# Designing a minibinder for a polyhydroxyalkanoic acid system protein

The target is a polyhydroxyalkanoic acid system protein from Gammaproteobacteria, possibly one domain of a longer chain. The binder is an 85-residue helical minibinder.

Target sequence: MSSLCIKRQHTMAPDKLKSEVEALADKLVDKFGGSYQWEGDKIRYAYSGGVKASVACTPKDVQVDVELGMMMSMLKGKIKSEVEGYLDKHIT

Starting binder sequence: HEEERRRREEEELERIFERFMRRLRRYDPELYRLALRVHRKVHGIADDPYDIYANFAYLYYYYVRRRGGRRGVERYLRYLLRVLA

Every structure and binding result described here was computed by a structure prediction model, and none was measured in a laboratory.

The site centers on a target helix rich in methionine, running from M70 through M74 and L75 to K78. Beside it lie K31 and F32 on another helix, and Y47 on a strand. The surface is mostly greasy and flexible, with lysines at its edges and some backbone groups open to hydrogen bonds.

The starting binder covers it with helices 2, 3 and 4. On helix 2, V42 packs against the target's M74 and I45 against K78. Helix 3 brings N55, F56, Y58 and L59 to the methionines. Helix 4 adds Y76, Y79, L80, V83 and L84, which reach M71, M72, F32, Y47, L75 and K78. Each candidate below was built on the incumbent, the best design up to that point.

## 1. N55→S

The first substitution was at binder residue 55, on helix 3. In the starting design, N55 used its side chain to hydrogen-bond to the backbone of the target's M70 and M71, and it packed against M74.

Carrying N55→S, the binder was predicted to form a stronger interaction with the target than the starting design did, so S55 was carried forward. The serine hydrogen-bonded to the backbone of M70 and M74 and to S73, while packing against M71 and M74. A likely reason is size: the small hydroxyl side chain can sit close to the methionine helix and still satisfy polar groups there.

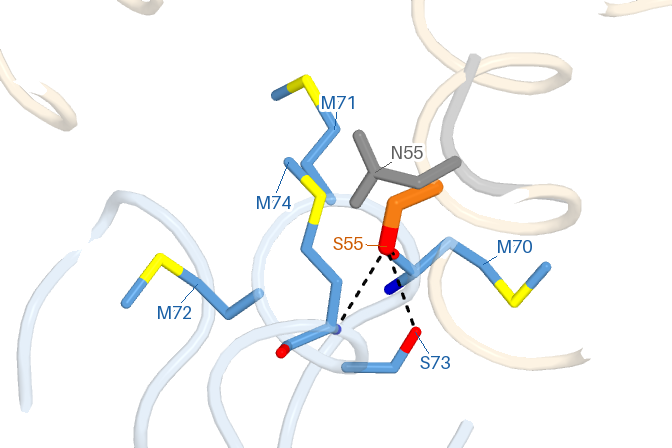
Close-up of N55→S, with the old side chain in gray, the new one in orange and target residues M70, M71, M72, S73 and M74 in blue. Each close-up shows one of several predicted models, with close polar atoms joined by dashes; some don't hold up in repeat predictions, and the text doesn't count them.

## 2. I45→Y / V83→L

This candidate changed two binder residues at the edge of the site. I45, on helix 2, packed against the target's K78. V83, on helix 4, packed against F32 and made a hydrogen bond to K31 through its own backbone.

I45→Y / V83→L was predicted to weaken binding, and the incumbent stayed in place. Y45 kept its packing on K78 and added a hydrogen bond to it. L83 packed against K31 and F32, but the backbone bond to K31 was gone, as was S55's bond to S73. Both new side chains are larger than the old ones, which may have disturbed a close fit, though the pair can't be separated.

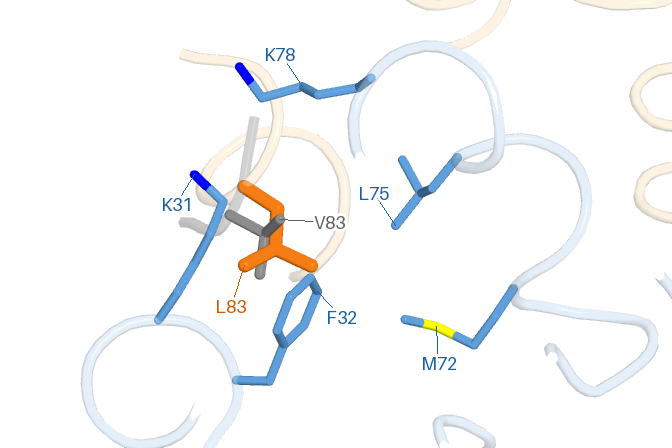
Close-up of V83→L, with target residues K31, F32, M72, L75 and K78.

## 3. Y58→M / Y79→V

Here two tyrosines were replaced. Y58, on helix 3, packed against the target's M70 and M71. Y79, on helix 4, hydrogen-bonded through its side chain to the backbone of F32 and packed against F32, Y47 and M72.

Let's talk about Y58→M / Y79→V. It was predicted to leave binding about the same, so neither change was kept. M58 still packed against M70 and M71, as one greasy side chain replacing another might. V79 made only faint contact with Y47 and M72. Elsewhere, Y76 moved its hydrogen bond from the backbone of M71 to that of G49, and L80 picked up packing on M74. Those gains may have offset the loss at residue 79.

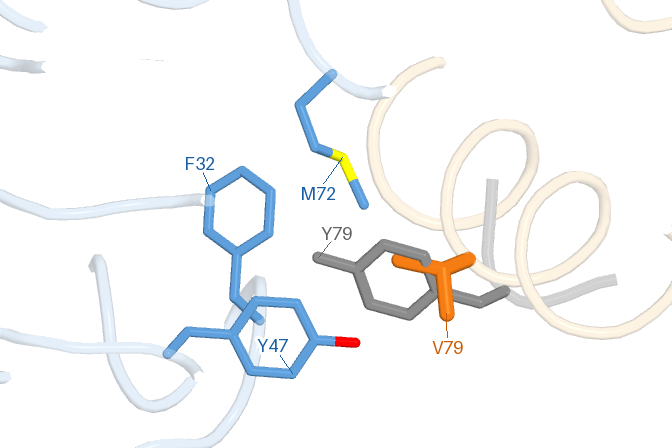
Close-up of Y79→V, with target residues F32, Y47 and M72.

## 4. D51→N / Y58→G

Both substitutions were on helix 3 of the binder. D51 packed against the target's S73. Y58, a tyrosine again in the incumbent, packed against M70 and M71.

Once D51→N / Y58→G was introduced, the binder became a far tighter one by prediction, and both changes were carried forward. N51 kept its contact with S73 and gained a hydrogen bond to S2. G58, with no side chain, left only a trace of contact with M70 and M71. Around them, V38 now packed against M74, S55 bonded to the backbone of M71 but no longer to S73, and Y76's bond again moved to the backbone of G49. I45 lost its packing on K78.

Removing the bulky tyrosine may have let the helices settle differently on the methionines, but this candidate can't show how much each substitution contributed.

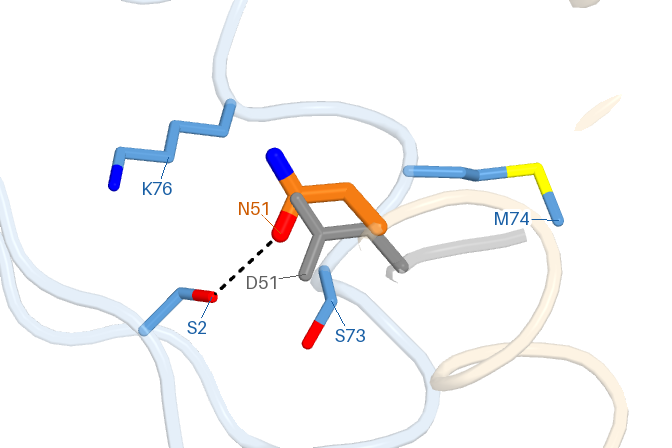
Close-up of D51→N, with target residues S2, S73, M74 and K76.

## 5. N51→P

The next candidate returned to binder residue 51, where the new asparagine hydrogen-bonded to the target's S2 and packed against S73.

N51→P was predicted to make binding much weaker, and N51 was retained. P51 still packed against S73 but had lost the bond to S2. Y76 went back to the backbone of M71, and L80 no longer packed against M72. Proline's rigid ring often fits poorly within a helix, which is a plausible reason for the size of the drop.

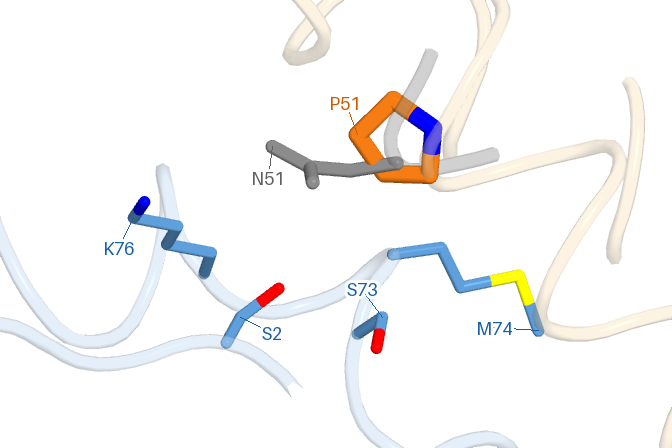
Close-up of N51→P, with target residues S2, S73, M74 and K76.

## 6. A85→S

A85 is the binder's last residue, in a loop after helix 4. It only grazed the target's K31 and K78.

Carrying A85→S, the binder was predicted to form a much weaker interaction than the incumbent's, so A85 stayed. S85 sat just as lightly against the same two lysines. Several contacts nearby were even gained: I45 on K78, a side-chain hydrogen bond from R82 to the backbone of K31, and V83's backbone bond to K31. The one listed loss was L80's packing on M72. These contacts don't explain so large a fall.

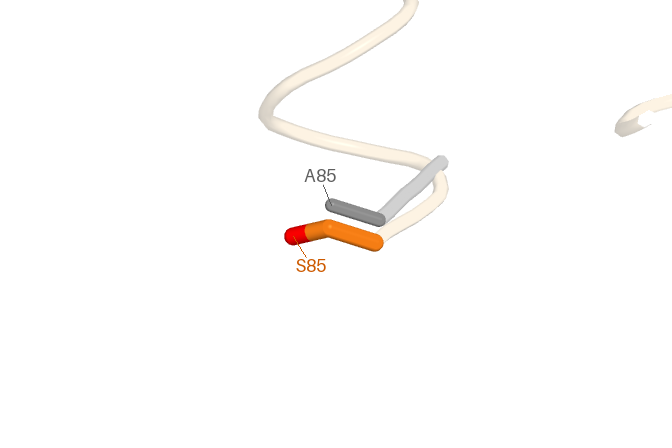
Close-up of A85→S, where no target residue is close enough to be drawn.

## 7. A46→E

A46 sits in the loop between helices 2 and 3 of the binder. It had no steady contact with the target.

A46→E was predicted to improve binding, and E46 joined the incumbent. The longer side chain packed against M74 and hydrogen-bonded to the backbone of G77, while N51 lost its bond to S2. Glutamate's negative charge may also suit this end of the target helix, where G77 lies between two lysines, K76 and K78.

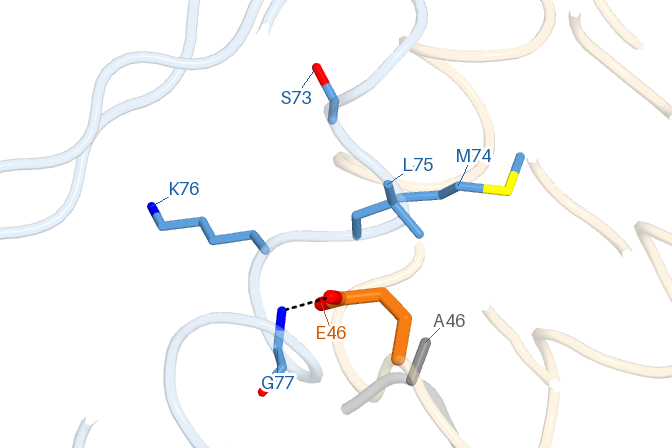
Close-up of A46→E, with target residues S73, M74, L75, K76 and G77.

## 8. G58→N

This candidate put a side chain back at binder residue 58, where glycine had made only slight contact with the target's M70 and M71.

Let's talk about G58→N. It was predicted to hurt binding badly, and the glycine was kept. N58 did pack against M70 and M71, and N51 regained its bond to S2. But Y76 lost both its bond to the backbone of G49 and its packing there, returning to the backbone of M71, and L80 lost M72. More contact at residue 58 was therefore no benefit. A polar amide is probably a poor partner for two greasy methionines.

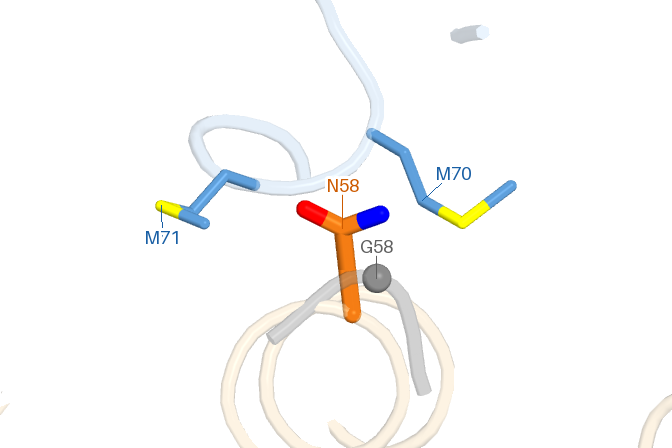
Close-up of G58→N, with target residues M70 and M71.

## 9. I52→L

I52 is on the binder's helix 3, at the margin of the interface, with only a light touch on the target's M74.

Once I52→L was introduced, the binder was predicted to become far weaker, so I52 remained. L52 touched M74 just as lightly. N51 regained its bond to S2 and V83 its backbone bond to K31, while Y76 lost its packing on G49 and L80 its packing on M72. Isoleucine and leucine are equal in size and similarly greasy, and the contacts don't account for a drop this large.

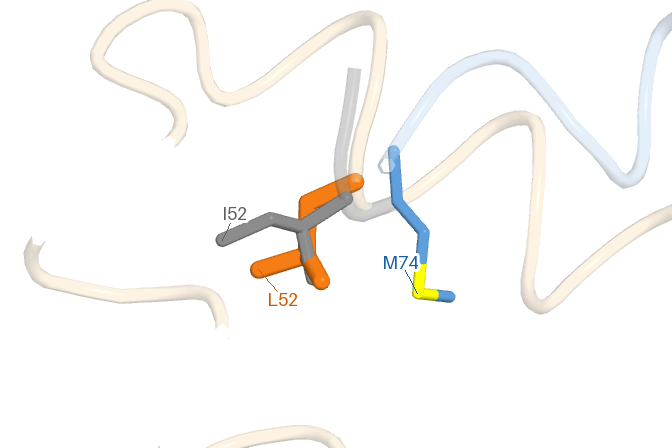
Close-up of I52→L, with target residue M74.

## 10. S55→W / Y79→L

By this point S55 hydrogen-bonded to the backbone of the target's M71, S73 and M74, and packed against M71 and M74. Y79 still bonded to the backbone of F32 and packed against F32, Y47 and M72. This candidate replaced both.

S55→W / Y79→L was predicted to make binding much weaker, and neither substitution was kept. W55 held on to the backbone of M71 and to M74 but lost its other contacts. L79 packed against the same three residues without the hydrogen bond. V38 and E46 also lost contacts, with M74 and G77 respectively, and N51 lost S73. Tryptophan's bulk may have pushed the surrounding residues away, although the change at residue 79 could have contributed.

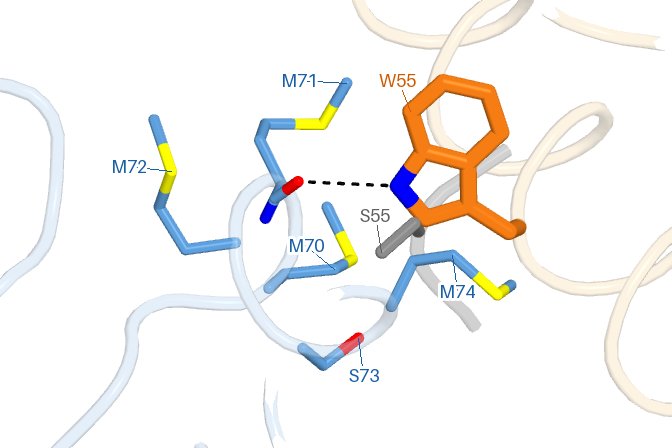
Close-up of S55→W, with target residues M70, M71, M72, S73 and M74.

## 11. F56→R

F56, on helix 3 of the binder, packed its aromatic ring against the target's M74.

Carrying F56→R, the binder was predicted to form a far weaker interaction than the incumbent's, and F56 stayed. R56 had no steady contact with the target. V38 and E46 both came off M74, and E46 lost its bond to G77. New hydrogen bonds from Y76, R82 and A85 didn't make up the difference. The likely reason is the exchange of a greasy ring for a charged side chain beside a methionine.

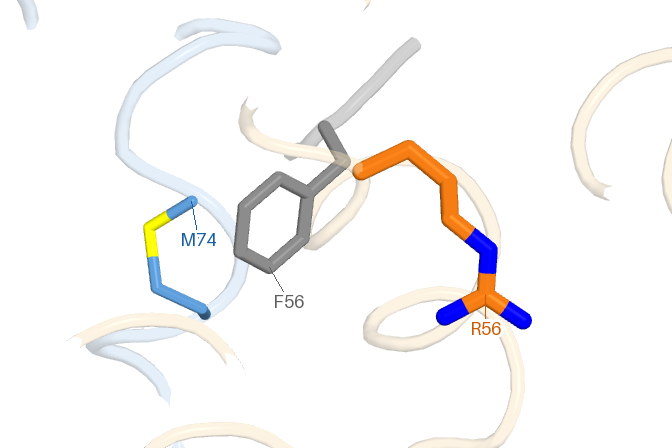
Close-up of F56→R, with target residue M74.

## 12. V42→L / S55→Q

V42, on helix 2 of the binder, packed against the target's M74. S55 had the same set of hydrogen bonds and packing as before. Both were replaced here.

V42→L / S55→Q was predicted to weaken binding greatly, so both original residues were kept. L42 still packed against M74. Q55 also packed there, but it lost all three backbone hydrogen bonds and its contact with M71. V38, E46 and N51 again lost contacts. Glutamine may simply be too long for a place where serine fits closely, though the effect of V42→L was not tested separately.

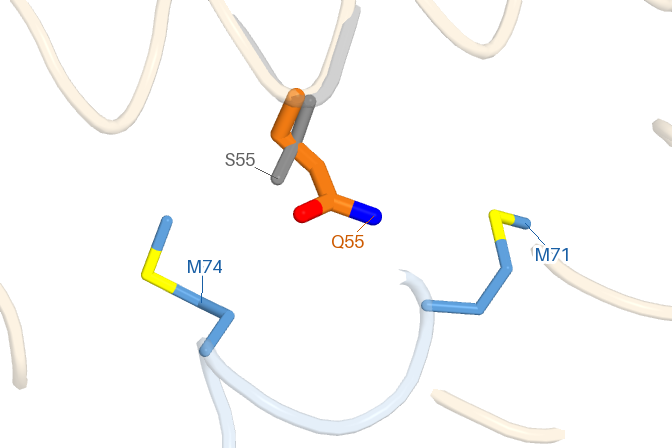
Close-up of S55→Q, with the old binder laid onto the new pose and target residues M71 and M74 shown.

## 13. L84→D

L84 lies near the end of the binder's helix 4, where it packed against the target's L75.

Let's talk about L84→D. It was predicted to hurt binding severely, and L84 was retained. The model did not settle on a reliable placement for this variant, so its contacts can't be read. The chemistry offers a reasonable inference: a charged aspartate is a poor substitute for a greasy side chain resting on a leucine.

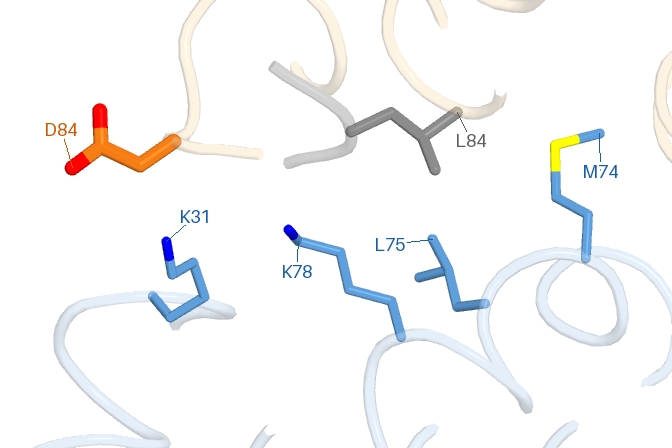
Close-up of L84→D, with the variant laid onto the earlier design's pose and target residues K31, M74, L75 and K78 shown.

## 14. Y62→Q / Y76→H

Y62, on helix 3 of the binder, packed against the target's M71. Y76, on helix 4, hydrogen-bonded to the backbone of G49 and packed against G49, M71 and M72.

Once Y62→Q / Y76→H was introduced, the binder was predicted to be neither clearly tighter nor clearly weaker, and the incumbent was unchanged. Q62 still packed against M71. H76 bonded to the backbone of M71 instead of G49 and kept its packing on M71 and M72. Histidine, also an aromatic ring able to hydrogen-bond, may stand in for tyrosine reasonably well here.

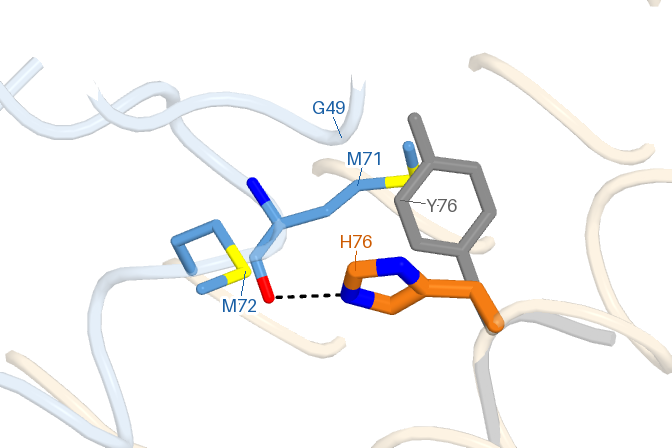
Close-up of Y76→H, with target residues G49, M71 and M72.

## 15. Y79→R

Y79 was now changed by itself. In the incumbent it bonded to the backbone of the target's F32 and packed against F32, Y47 and M72.

Y79→R was predicted to make binding much weaker, and Y79 stayed. R79 kept the bond to F32's backbone and added one to Y47, but the packing on all three residues was gone. Hydrogen bonds alone did not preserve the predicted strength. Arginine's positive charge is probably unwelcome in this greasy patch, with the target's K31 also nearby.

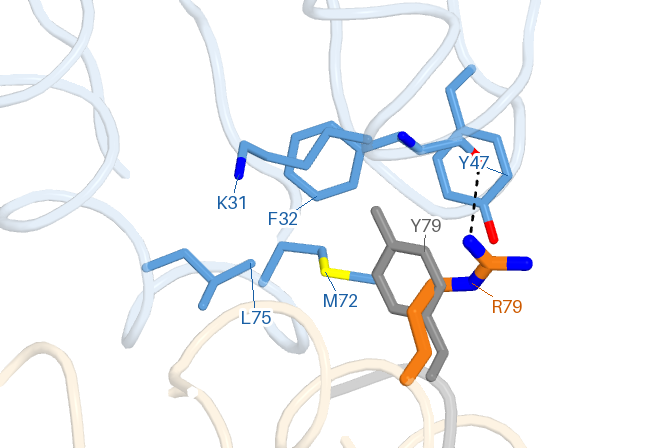
Close-up of Y79→R, with target residues K31, F32, Y47, M72 and L75.

## 16. Y61→F

Y61, on helix 3 of the binder, packed against the target's M70. This substitution removes only the ring's hydroxyl group.

Y61→F was predicted to have almost no effect on binding, and Y61 was kept. F61 made fainter contact with M70. The hydroxyl had no listed hydrogen bond to the target, which fits the small effect of losing it.

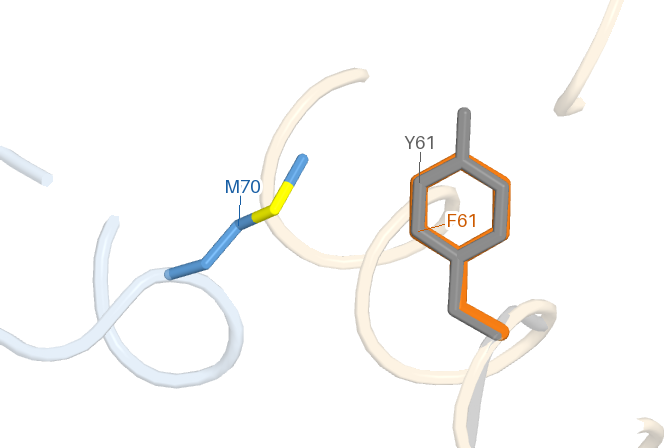
Close-up of Y61→F, with target residue M70.

## 17. Y76→I

The last candidate changed Y76 alone. This residue bonded to the backbone of the target's G49 and packed against G49, M71 and M72.

Carrying Y76→I, the binder was predicted to form an interaction that about matched the incumbent's, so Y76 remained. I76 packed against M71 only. Its greasy side chain still suits a methionine, which may be enough at this position.

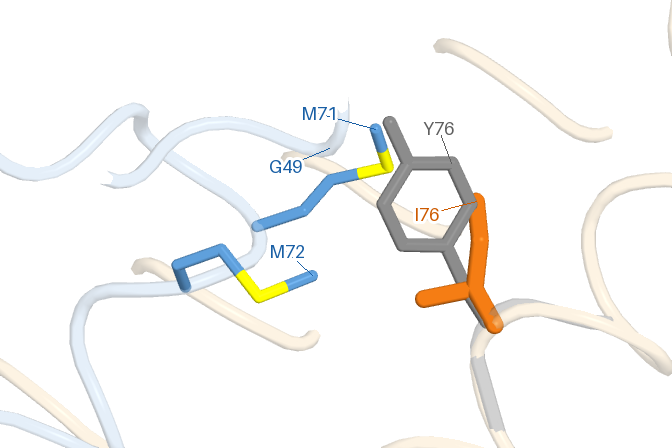
Close-up of Y76→I, with target residues G49, M71 and M72.

## The final design

The best design overall was the one reached with A46→E. It carries E46, N51, S55 and G58, and it was predicted to bind far more strongly than the starting design.

Final binder sequence: HEEERRRREEEELERIFERFMRRLRRYDPELYRLALRVHRKVHGIEDDPYNIYASFAGLYYYYVRRRGGRRGVERYLRYLLRVLA

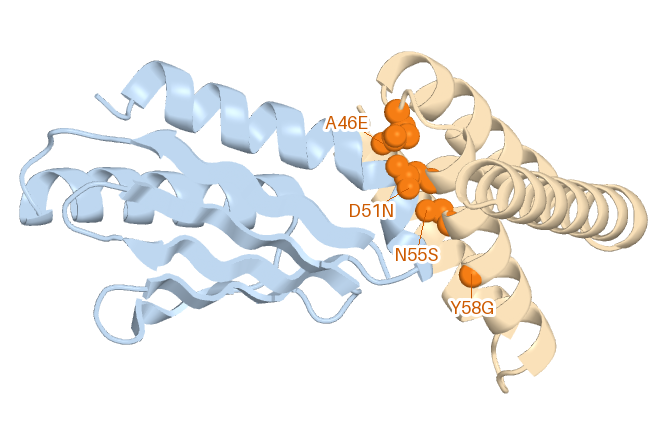
The whole final complex, with the target in pale blue, the binder in pale orange and the side chains that differ from the start as orange spheres.

## What this target wants from a binder

The predictions favor a greasy surface laid along the target's methionine helix, with a few small or well-placed polar groups. On the binder, V38, V42 and F56 meet M74, L59 meets M71, and L80 and L84 cover L75. F56 and L84 should stay greasy, since a charge at either was predicted to be very costly.

Residue 55 favors a small polar side chain. Serine improved on asparagine, while tryptophan and glutamine each appeared in much weaker candidates, though always alongside another change. Residue 46 favors glutamate, which reaches M74 and the backbone of G77.

Residue 58 seems best left as glycine: asparagine there was much worse, but glycine's own benefit was only seen together with D51→N. Asparagine at residue 51 is favored over proline, with the same doubt about its advantage over aspartate.

Residue 79 should not be arginine. Tyrosine is the safe choice, although valine was tolerated in an earlier pairing. Residues 61 and 76 look more forgiving, as does 62 on the evidence of one paired change.

Small changes at the margin also deserve caution. I52→L and A85→S were both predicted to be very costly, for reasons the contacts don't reveal. Nor is adding contacts a reliable goal in itself: G58→N gained packing and Y79→R gained a hydrogen bond, yet both were predicted to bind much less well.